The binder covered a surface formed by an exposed strand edge, a neighbouring helix and nearby loops of its target, a LuxR-family two-component transcriptional regulator from Burkholderia. All structures and effects on binding were computed, and none was tested experimentally.

Target sequence: MHKILLVDDHPIYLIALSTLLQQERIAENVAVAKDGESAWELYKTEQPDLMIVDLNLPTLSGVDFVKRVRVSDSHVRILVFSSARTEVMAGKIRAIGANGYVQKTEDISQMLNAVRATLSGFDCFPSAAGDPLSGSGRIAAALSPREITVLSYLVKGHSNQEIADLLHVSHKTVSTHKAHIFQKTGITNIVDLAEFARENLLFD

Starting 77-residue minibinder: SSEEDEELKREIEELERMIREFEEKNPDYDIDMRVEKGKLYLELSMNDFKGLFESEEFQKIKELAERIRRRLRRRQQ

Co-folded model of the target and the binder:
């Protein structure tokens, strides 16, 4: 069982999530803070394994709280919950060092599964589909870092085996990344992929 | 040791294979894996966590990842 700090000023979510974390034996005790200032004090005294942080907090914003923790602690897991869904905010939350960004829903079991994934050692972020950039820019932003790397070699004319050798992975792994690139872009031929990459300034 | 290094290498290669197979069966899920400076990083990109922990394949990925992390921590000593 883990030590969890829940930082949220919404009483319904505080009660529901705390109850479920304890009932499911994920947490022995859940420390609760309703603003960023009390969250900082409890973080220091409780030394949690995971903090679940709402963005909209009185006194100290959730973003500023995460930044403050990350000045000196790169290890504690931080999962950010938000009532609003914005793709721009997910990028910011990743950049400041959070381990995840999840939309609050009325289905608390989905939120509980996000907590389980984070405690299991996965960073958890929404798919980049629907990024507010341009249409092709939105699709380009949906590609993972590994997919962008594979795409760069594809447009340079490297074969699957050459890419596999360059990346020190199997050719089957390259084929999986290619399939995801095709699925996300809707483009299945290399000439069109090269044009897509050029239009989105992905590479030289 | 050389044997420990080979076992770690095999475990990392197996994890990569299991992730690939999981993604083939579950195209809405992306798991990005990297190993840097003796740490295993895993990132899950998805919008729906329902049913994730009921997947036998995901449970196997989770268990192997933890085994790799334990081995990596021991090598840091």
């Amino acid at each position: 069982m883990h030590k969890i700090l829940l930082v949220d000023d919404h009483p319904i979510y505080l009660i529901a999530l705390s109850t479920l974390l304890q009932q499911e034996r994920i947490a022995e005790n859940v420390a609760v803070a309703k603003d960023g200032e009390s969250a900082w004090e409890l973080y220091k005294t409780e030394q949690p394994d995971l903090m679940i942080v709402d963005l909209n907090l009185p006194t100290l914003s959730g973003v500023d709280f995460v930044k403050r923790v990350r000045v000196s602690d790169s290890h504690v897991r931080i999962l950010v919950f938000s009532s609003a869904r914005t793709e721009v905010m997910a990028g910011k939350i990743r950049a400041i060092g959070a381990n995840g960004y999840v939309q609050k829903t009325e289905d608390i079991s989905q939120m509980l599964n996000a907590v389980r994934a984070t405690l299991s050692g996965f960073d958890c972020f929404p798919s980049a589909a629907g990024d507010p950039l341009s249409g092709s820019g939105r699709i380009a932003a949906a590609l993972s870092p590994r997919e962008i790397t594979v795409l760069s070699y594809l447009v340079k004319g490297h074969s699957n085996q050459e890419i596999a050798d360059l990346l020190h992975v199997s050719h089957k792994t390259v084929s999986t990344h290619k399939a995801h690139i095709f699925q996300k872009t809707g483009i299945t031929n290399i000439v069109d992929l090269a044009e897509f990459a050029r239009e989105n300034l992905l590479f030289d | 040791s050389s044997e420990e290094d080979e076992e770690l290498k095999r475990e990392i290669e197996e994890l990569e294979r299991m992730i690939r197979e999981f993604e083939e069966k579950n195209p809405d899920y992306d798991i990005d894996m990297r190993v840097e400076k003796g740490k295993l990083y895993l990132e899950l990109s998805m919008n729906d966590f329902k049913g994730l922990f009921e997947s036998e394949e995901f449970q196997k990925i989770k268990e192997l990842a933890e085994r790799i992390r334990r081995r990596l921590r021991r090598r840091q000593q």

Each mutant was made from the best design so far, the incumbent, and compared with it. Mutated positions always belong to the binder.

## Mutant 1

Glutamate 16 to valine, methionine 46 to phenylalanine and phenylalanine 53 to threonine together yielded a much looser predicted binder. In the binder's second strand, Phe46 packed against target Val102, Cys124, Phe125 and Pro126, but its backbone paired with Ser127 instead of Phe125, suggesting that the bulky ring distorted the strand pairing. In the following loop, Thr53 hydrogen-bonded to target Asn113 but no longer reached Ala117. Val16, in the first helix, lost target Val169. No single mutation could be blamed.

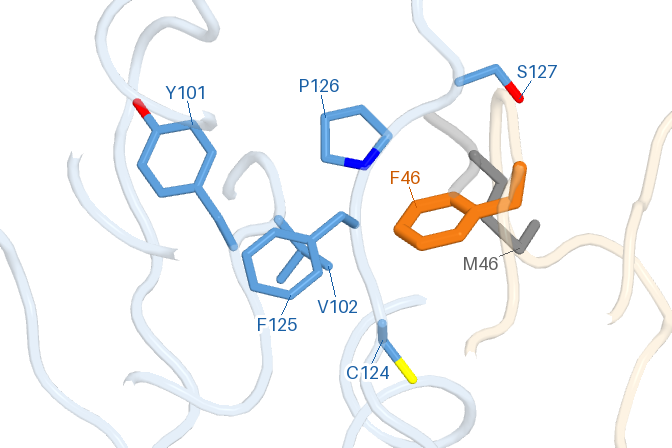
Methionine 46 to phenylalanine near target Val102, Cys124 and Phe125, with the old side chain gray, the new one orange and target residues blue. Dashes in these pictures mark polar contacts in a single prediction; the text counts only contacts that most of the models share.

## Mutant 2

The glutamate 43 to threonine variant was predicted to bind about as well as the incumbent. This second-strand position gave up a salt bridge to target Arg94 and packing on Phe125, but still touched Asp123. Removing a negative charge from beside that aspartate may have offset the losses.

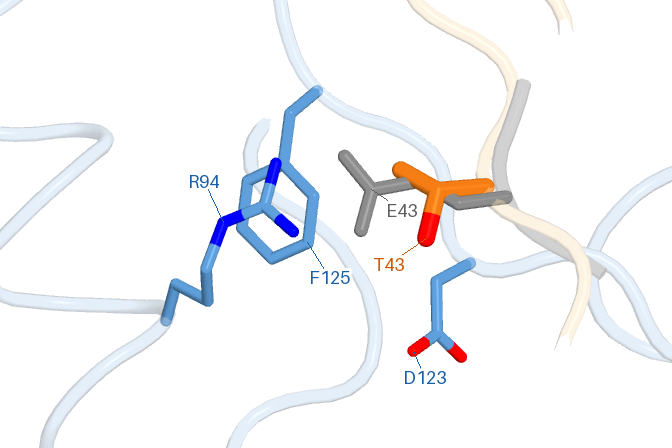
Glutamate 43 to threonine beside target Arg94, Asp123 and Phe125.

## Mutant 3

The variant combining glutamate 16 to proline, leucine 52 to histidine and arginine 69 to isoleucine was expected to bind far less tightly. It could not be placed reliably on the target, so its contacts were unknown. Proline may have disrupted the first helix, and isoleucine could not reproduce the side-chain hydrogen bond from Arg69 to the backbone of target Gly121. Loop residue Leu52 had made no stable contact.

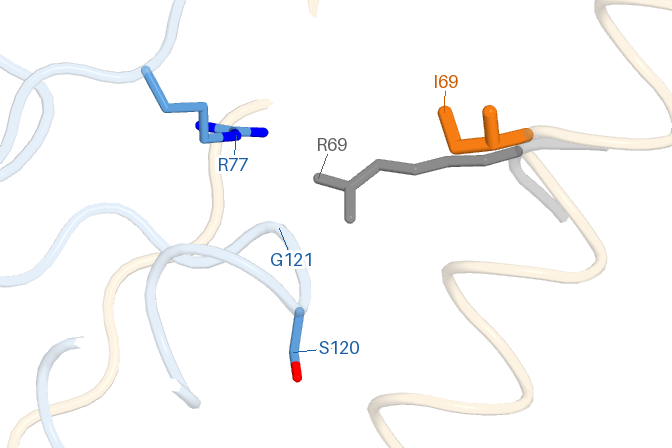
Arginine 69 to isoleucine, overlaid on the earlier pose, near target Arg77, Ser120 and Gly121.

## Mutant 4

Given arginine 20 to glutamine, glutamate 23 to aspartate and leucine 42 to isoleucine, the binder was predicted to bind essentially no differently. In the first helix, Gln20 lost the hydrogen bond to target Thr173, while Asp23 stayed against His180. In the second strand, Ile42 kept both the packing on target Phe122 and the backbone pairing with Asp123, as befitted an exchange of similar hydrophobic residues.

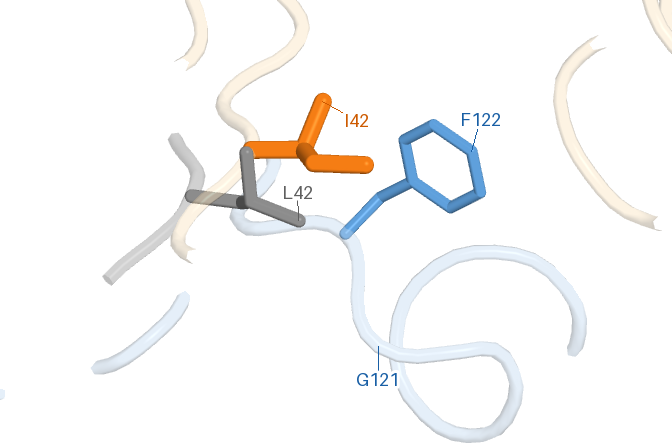
Leucine 42 to isoleucine beside target Gly121 and Phe122.

## Mutant 5

Glutamate 23 to serine, glutamate 24 to alanine and aspartate 30 to tyrosine left predicted binding largely unaffected. Ser23 only grazed target His180, and Ala24 lost a marginal contact with Thr176. In the first strand, Tyr30 exchanged a salt bridge to target Lys184 for packing on Lys184 and Ser127, and removed a like charge near Glu147. These changes may have been minor or may have cancelled out.

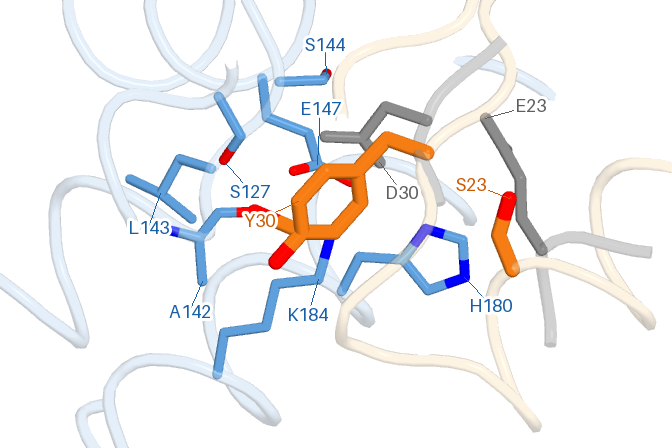
Aspartate 30 to tyrosine and glutamate 23 to serine near target Ser127, Glu147, His180 and Lys184.

## Mutant 6

With phenylalanine 49 to tyrosine, predicted affinity rose, and this mutant became the incumbent. The loop residue kept its packing on target Asn113, Ala114 and Cys124 and its backbone hydrogen bond to Asn113, while touching Gln110 in place of Val102. A ring with a polar tip plausibly suited this partly polar site, although no hydrogen bond from the hydroxyl was identified.

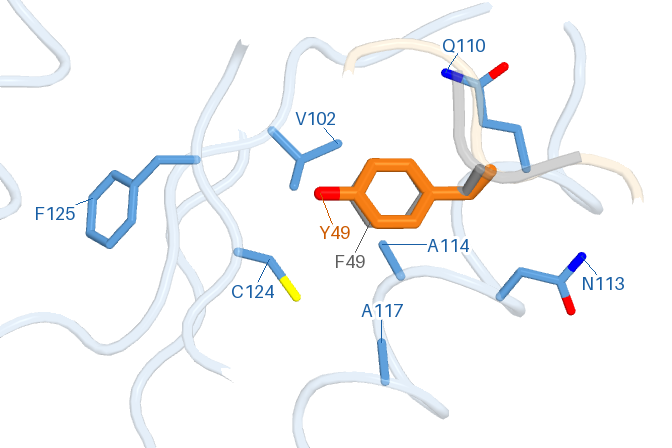
Phenylalanine 49 to tyrosine among target Val102, Gln110, Asn113, Ala114 and Cys124.

## Mutant 7

Asparagine 47 to tyrosine, applied to the new incumbent, yielded a far looser binder in the prediction. Just past the second strand, Asn47 had packed on target Pro126 and Ser127 and hydrogen-bonded to the Ser127 backbone. Tyr47 held no lasting contact, and binder Leu44 lost its pairing with target Phe125. The position appeared to need a compact polar side chain to secure the strand's end.

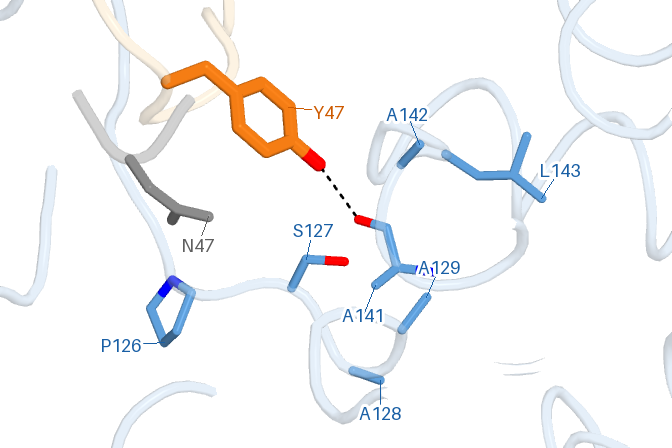
Asparagine 47 to tyrosine near target Pro126 and Ser127.

## Mutant 8

The arginine 69 to serine variant was a weaker predicted binder than the incumbent. From the second helix, Arg69 had reached target Gly121, packing on it and hydrogen-bonding to its backbone. Serine did neither and was presumably too short. Loss of this interaction may also have contributed in mutant 3.

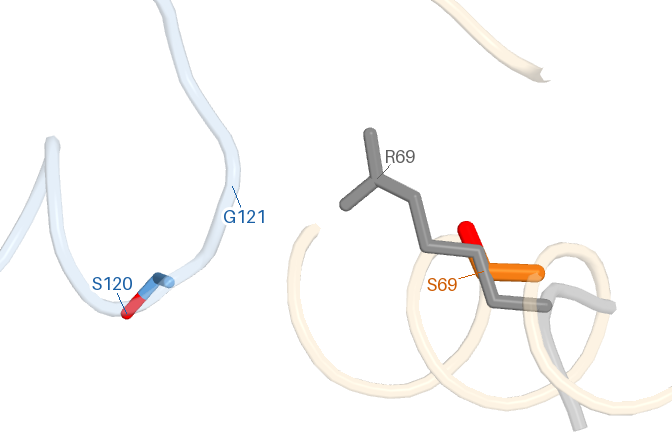
Arginine 69 to serine near target Ser120 and Gly121.

## Mutant 9

Taken alone, glutamate 16 to arginine was expected to leave binding about as tight as the incumbent's. Glu16 had packed on target Val169 and hydrogen-bonded to Ser170, whereas Arg16 found no regular partner. Tolerance of a charge reversal suggested that these first-helix contacts contributed little.

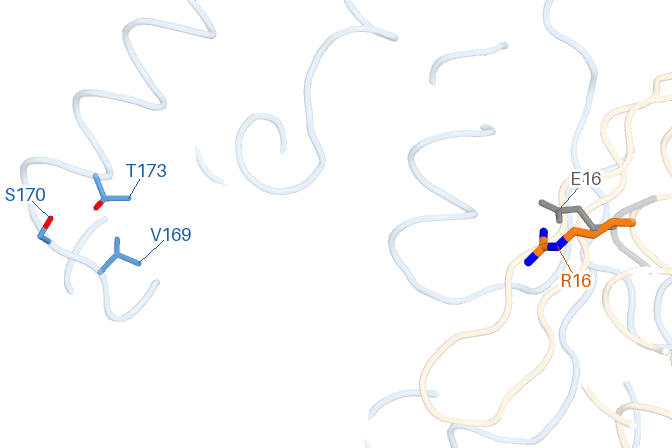
Glutamate 16 to arginine near target Val169, Ser170 and Thr173.

## Mutant 10

Given aspartate 48 to glutamate, the binder was predicted to bind worse. Both side chains merely brushed target Gln110, so the contacts did not explain the result. The shorter aspartate may have better supported the shape of the binder's loop between Asn47 and Tyr49.

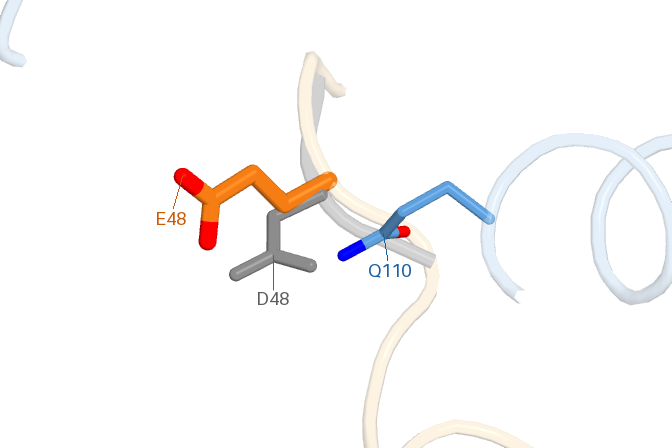
Aspartate 48 to glutamate beside target Gln110.

## Mutant 11

Glutamate 23 to lysine, tyrosine 49 to lysine and leucine 52 to isoleucine sharply diminished modelled binding. The binder shifted, none of the new residues kept a consistent contact, and binder Leu44 and Met46 lost their pairing with target Phe125. Glu23 and Leu52 had scarcely touched the target, so replacing the well-packed Tyr49 ring with a flexible charged chain was the likeliest cause, though it was not tested alone.

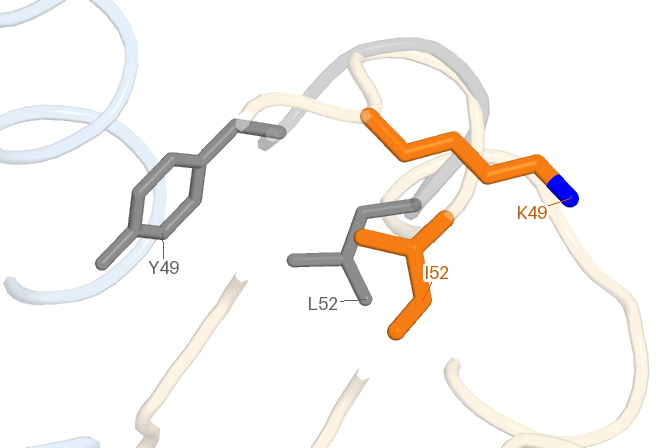
Tyrosine 49 to lysine and leucine 52 to isoleucine, with the old binder overlaid on the new pose and no target residue close enough to draw.

## Mutant 12

With methionine 46 to aspartate, predicted affinity fell steeply. Met46 had bonded to target Phe125 through its backbone, yet the side-chain change abolished this pairing, along with that of binder Leu44 and the hydrogen bond from Asn47 to target Ser127. Aspartate favors strands poorly, and its charge was probably costly beside the hydrophobic target residues that Phe46 had touched in mutant 1.

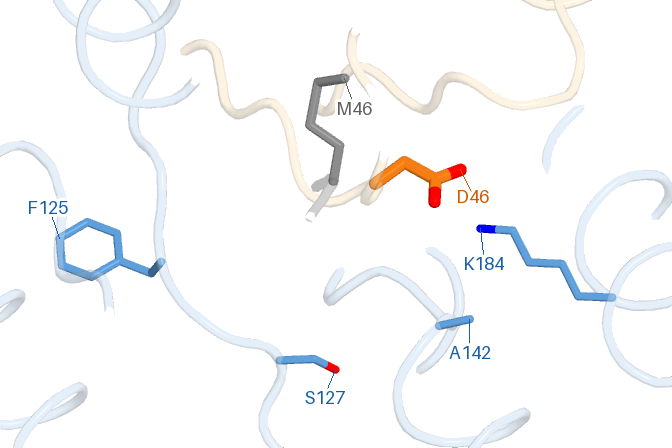
Methionine 46 to aspartate near target Phe125 and Ser127.

## Mutant 13

Aspartate 32 to phenylalanine yielded a binder roughly equivalent to the incumbent in predicted strength. Asp32, in the first strand, had rested against target Arg146, while the ring settled on no target residue. That contact seemed dispensable.

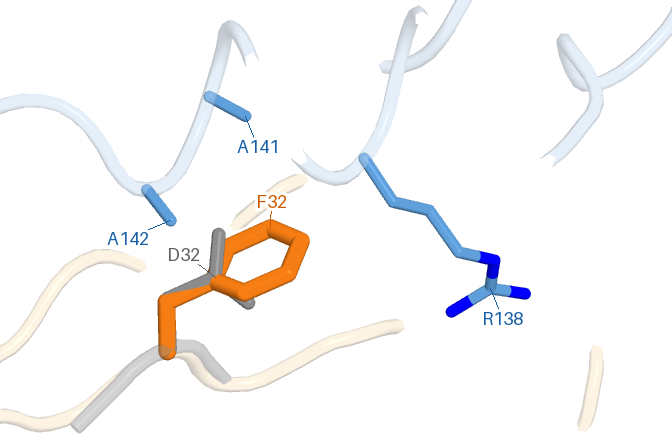
Aspartate 32 to phenylalanine, with the old binder overlaid on the new pose, near target Arg138, Ala141 and Ala142.

## Mutant 14

The variant with glutamate 43 to aspartate, serine 45 to alanine and methionine 46 to glutamate was a much weaker predicted binder. Asp43 kept the salt bridge to target Arg94 but remained close to the like-charged Asp123, and Ala45 lost the serine's faint contacts. The pose moved, and neither Glu46 nor binder Leu44 paired with target Phe125. The resemblance to mutant 12 pointed to the acid at position 46, without excluding the other mutations.

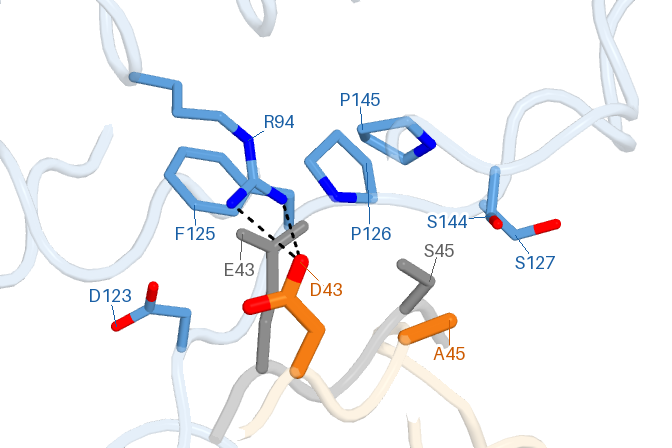
Glutamate 43 to aspartate and serine 45 to alanine near target Arg94, Asp123 and Phe125.

## Mutant 15

The variant carrying glutamate 43 to threonine, serine 45 to tyrosine and methionine 46 to alanine was expected to bind more tightly, and it replaced the incumbent. Thr43 and Tyr45 both hydrogen-bonded to target Arg94. Tyr45 also packed on target Phe125 and Ser127, which the serine had only skimmed, and Ala46 preserved the backbone pairing with Phe125. Because Thr43 alone had made little difference in mutant 2, the gain probably involved Tyr45, Ala46 or the combination.

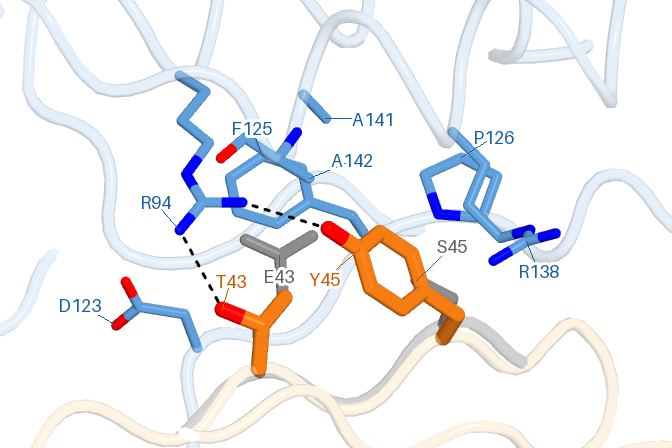
Serine 45 to tyrosine and glutamate 43 to threonine, with the old binder overlaid on the new pose, near target Arg94, Asp123 and Phe125.

## Final design and target preferences

Mutant 15 was the best design overall, with a confidently modelled interface and far stronger predicted binding than the starting binder. It carried Tyr49 from mutant 6 together with Thr43, Tyr45 and Ala46.

Final sequence: SSEEDEELKREIEELERMIREFEEKNPDYDIDMRVEKGKLYLTLYANDYKGLFESEEFQKIKELAERIRRRLRRRQQ

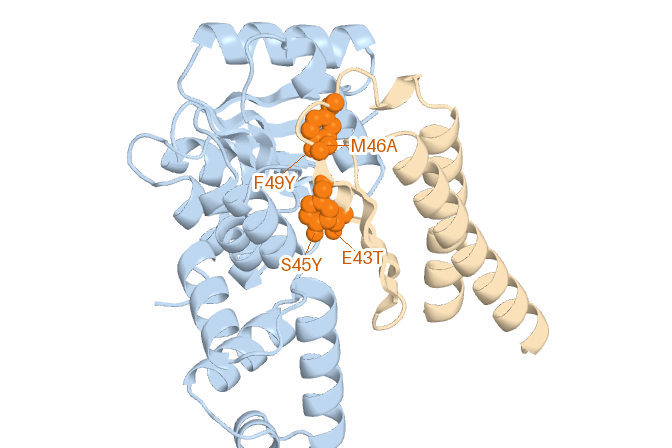
The final complex, with the target pale blue, the binder pale orange and side chains that differ from the start as orange spheres.

The predictions favored intact backbone pairing of binder residues 42, 44 and 46 with target Asp123 and Phe125. Hydrophobic binder residues at 31, 42, 44 and 58 covered target Phe122. The best strand combined threonine 43 and tyrosine 45, both bonded to target Arg94, with alanine 46, where methionine was also compatible.

Beyond the strand, the predictions favored asparagine 47 against target Ser127, aspartate over glutamate at 48, tyrosine 49 against target Asn113, Ala114 and Cys124, and arginine 69 reaching the target Gly121 backbone. Binder Phe53 packed on the target helix, although its contribution was never isolated.

They disfavored aspartate at 46, tyrosine at 47 and serine at 69 and, less certainly because other mutations accompanied them, glutamate or phenylalanine at 46 and lysine at 49. Binder positions 16, 20, 23, 24, 30 and 32 each tolerated a substitution with little predicted effect, suggesting that the interface depended mainly on the paired strand, the loop after it and Arg69.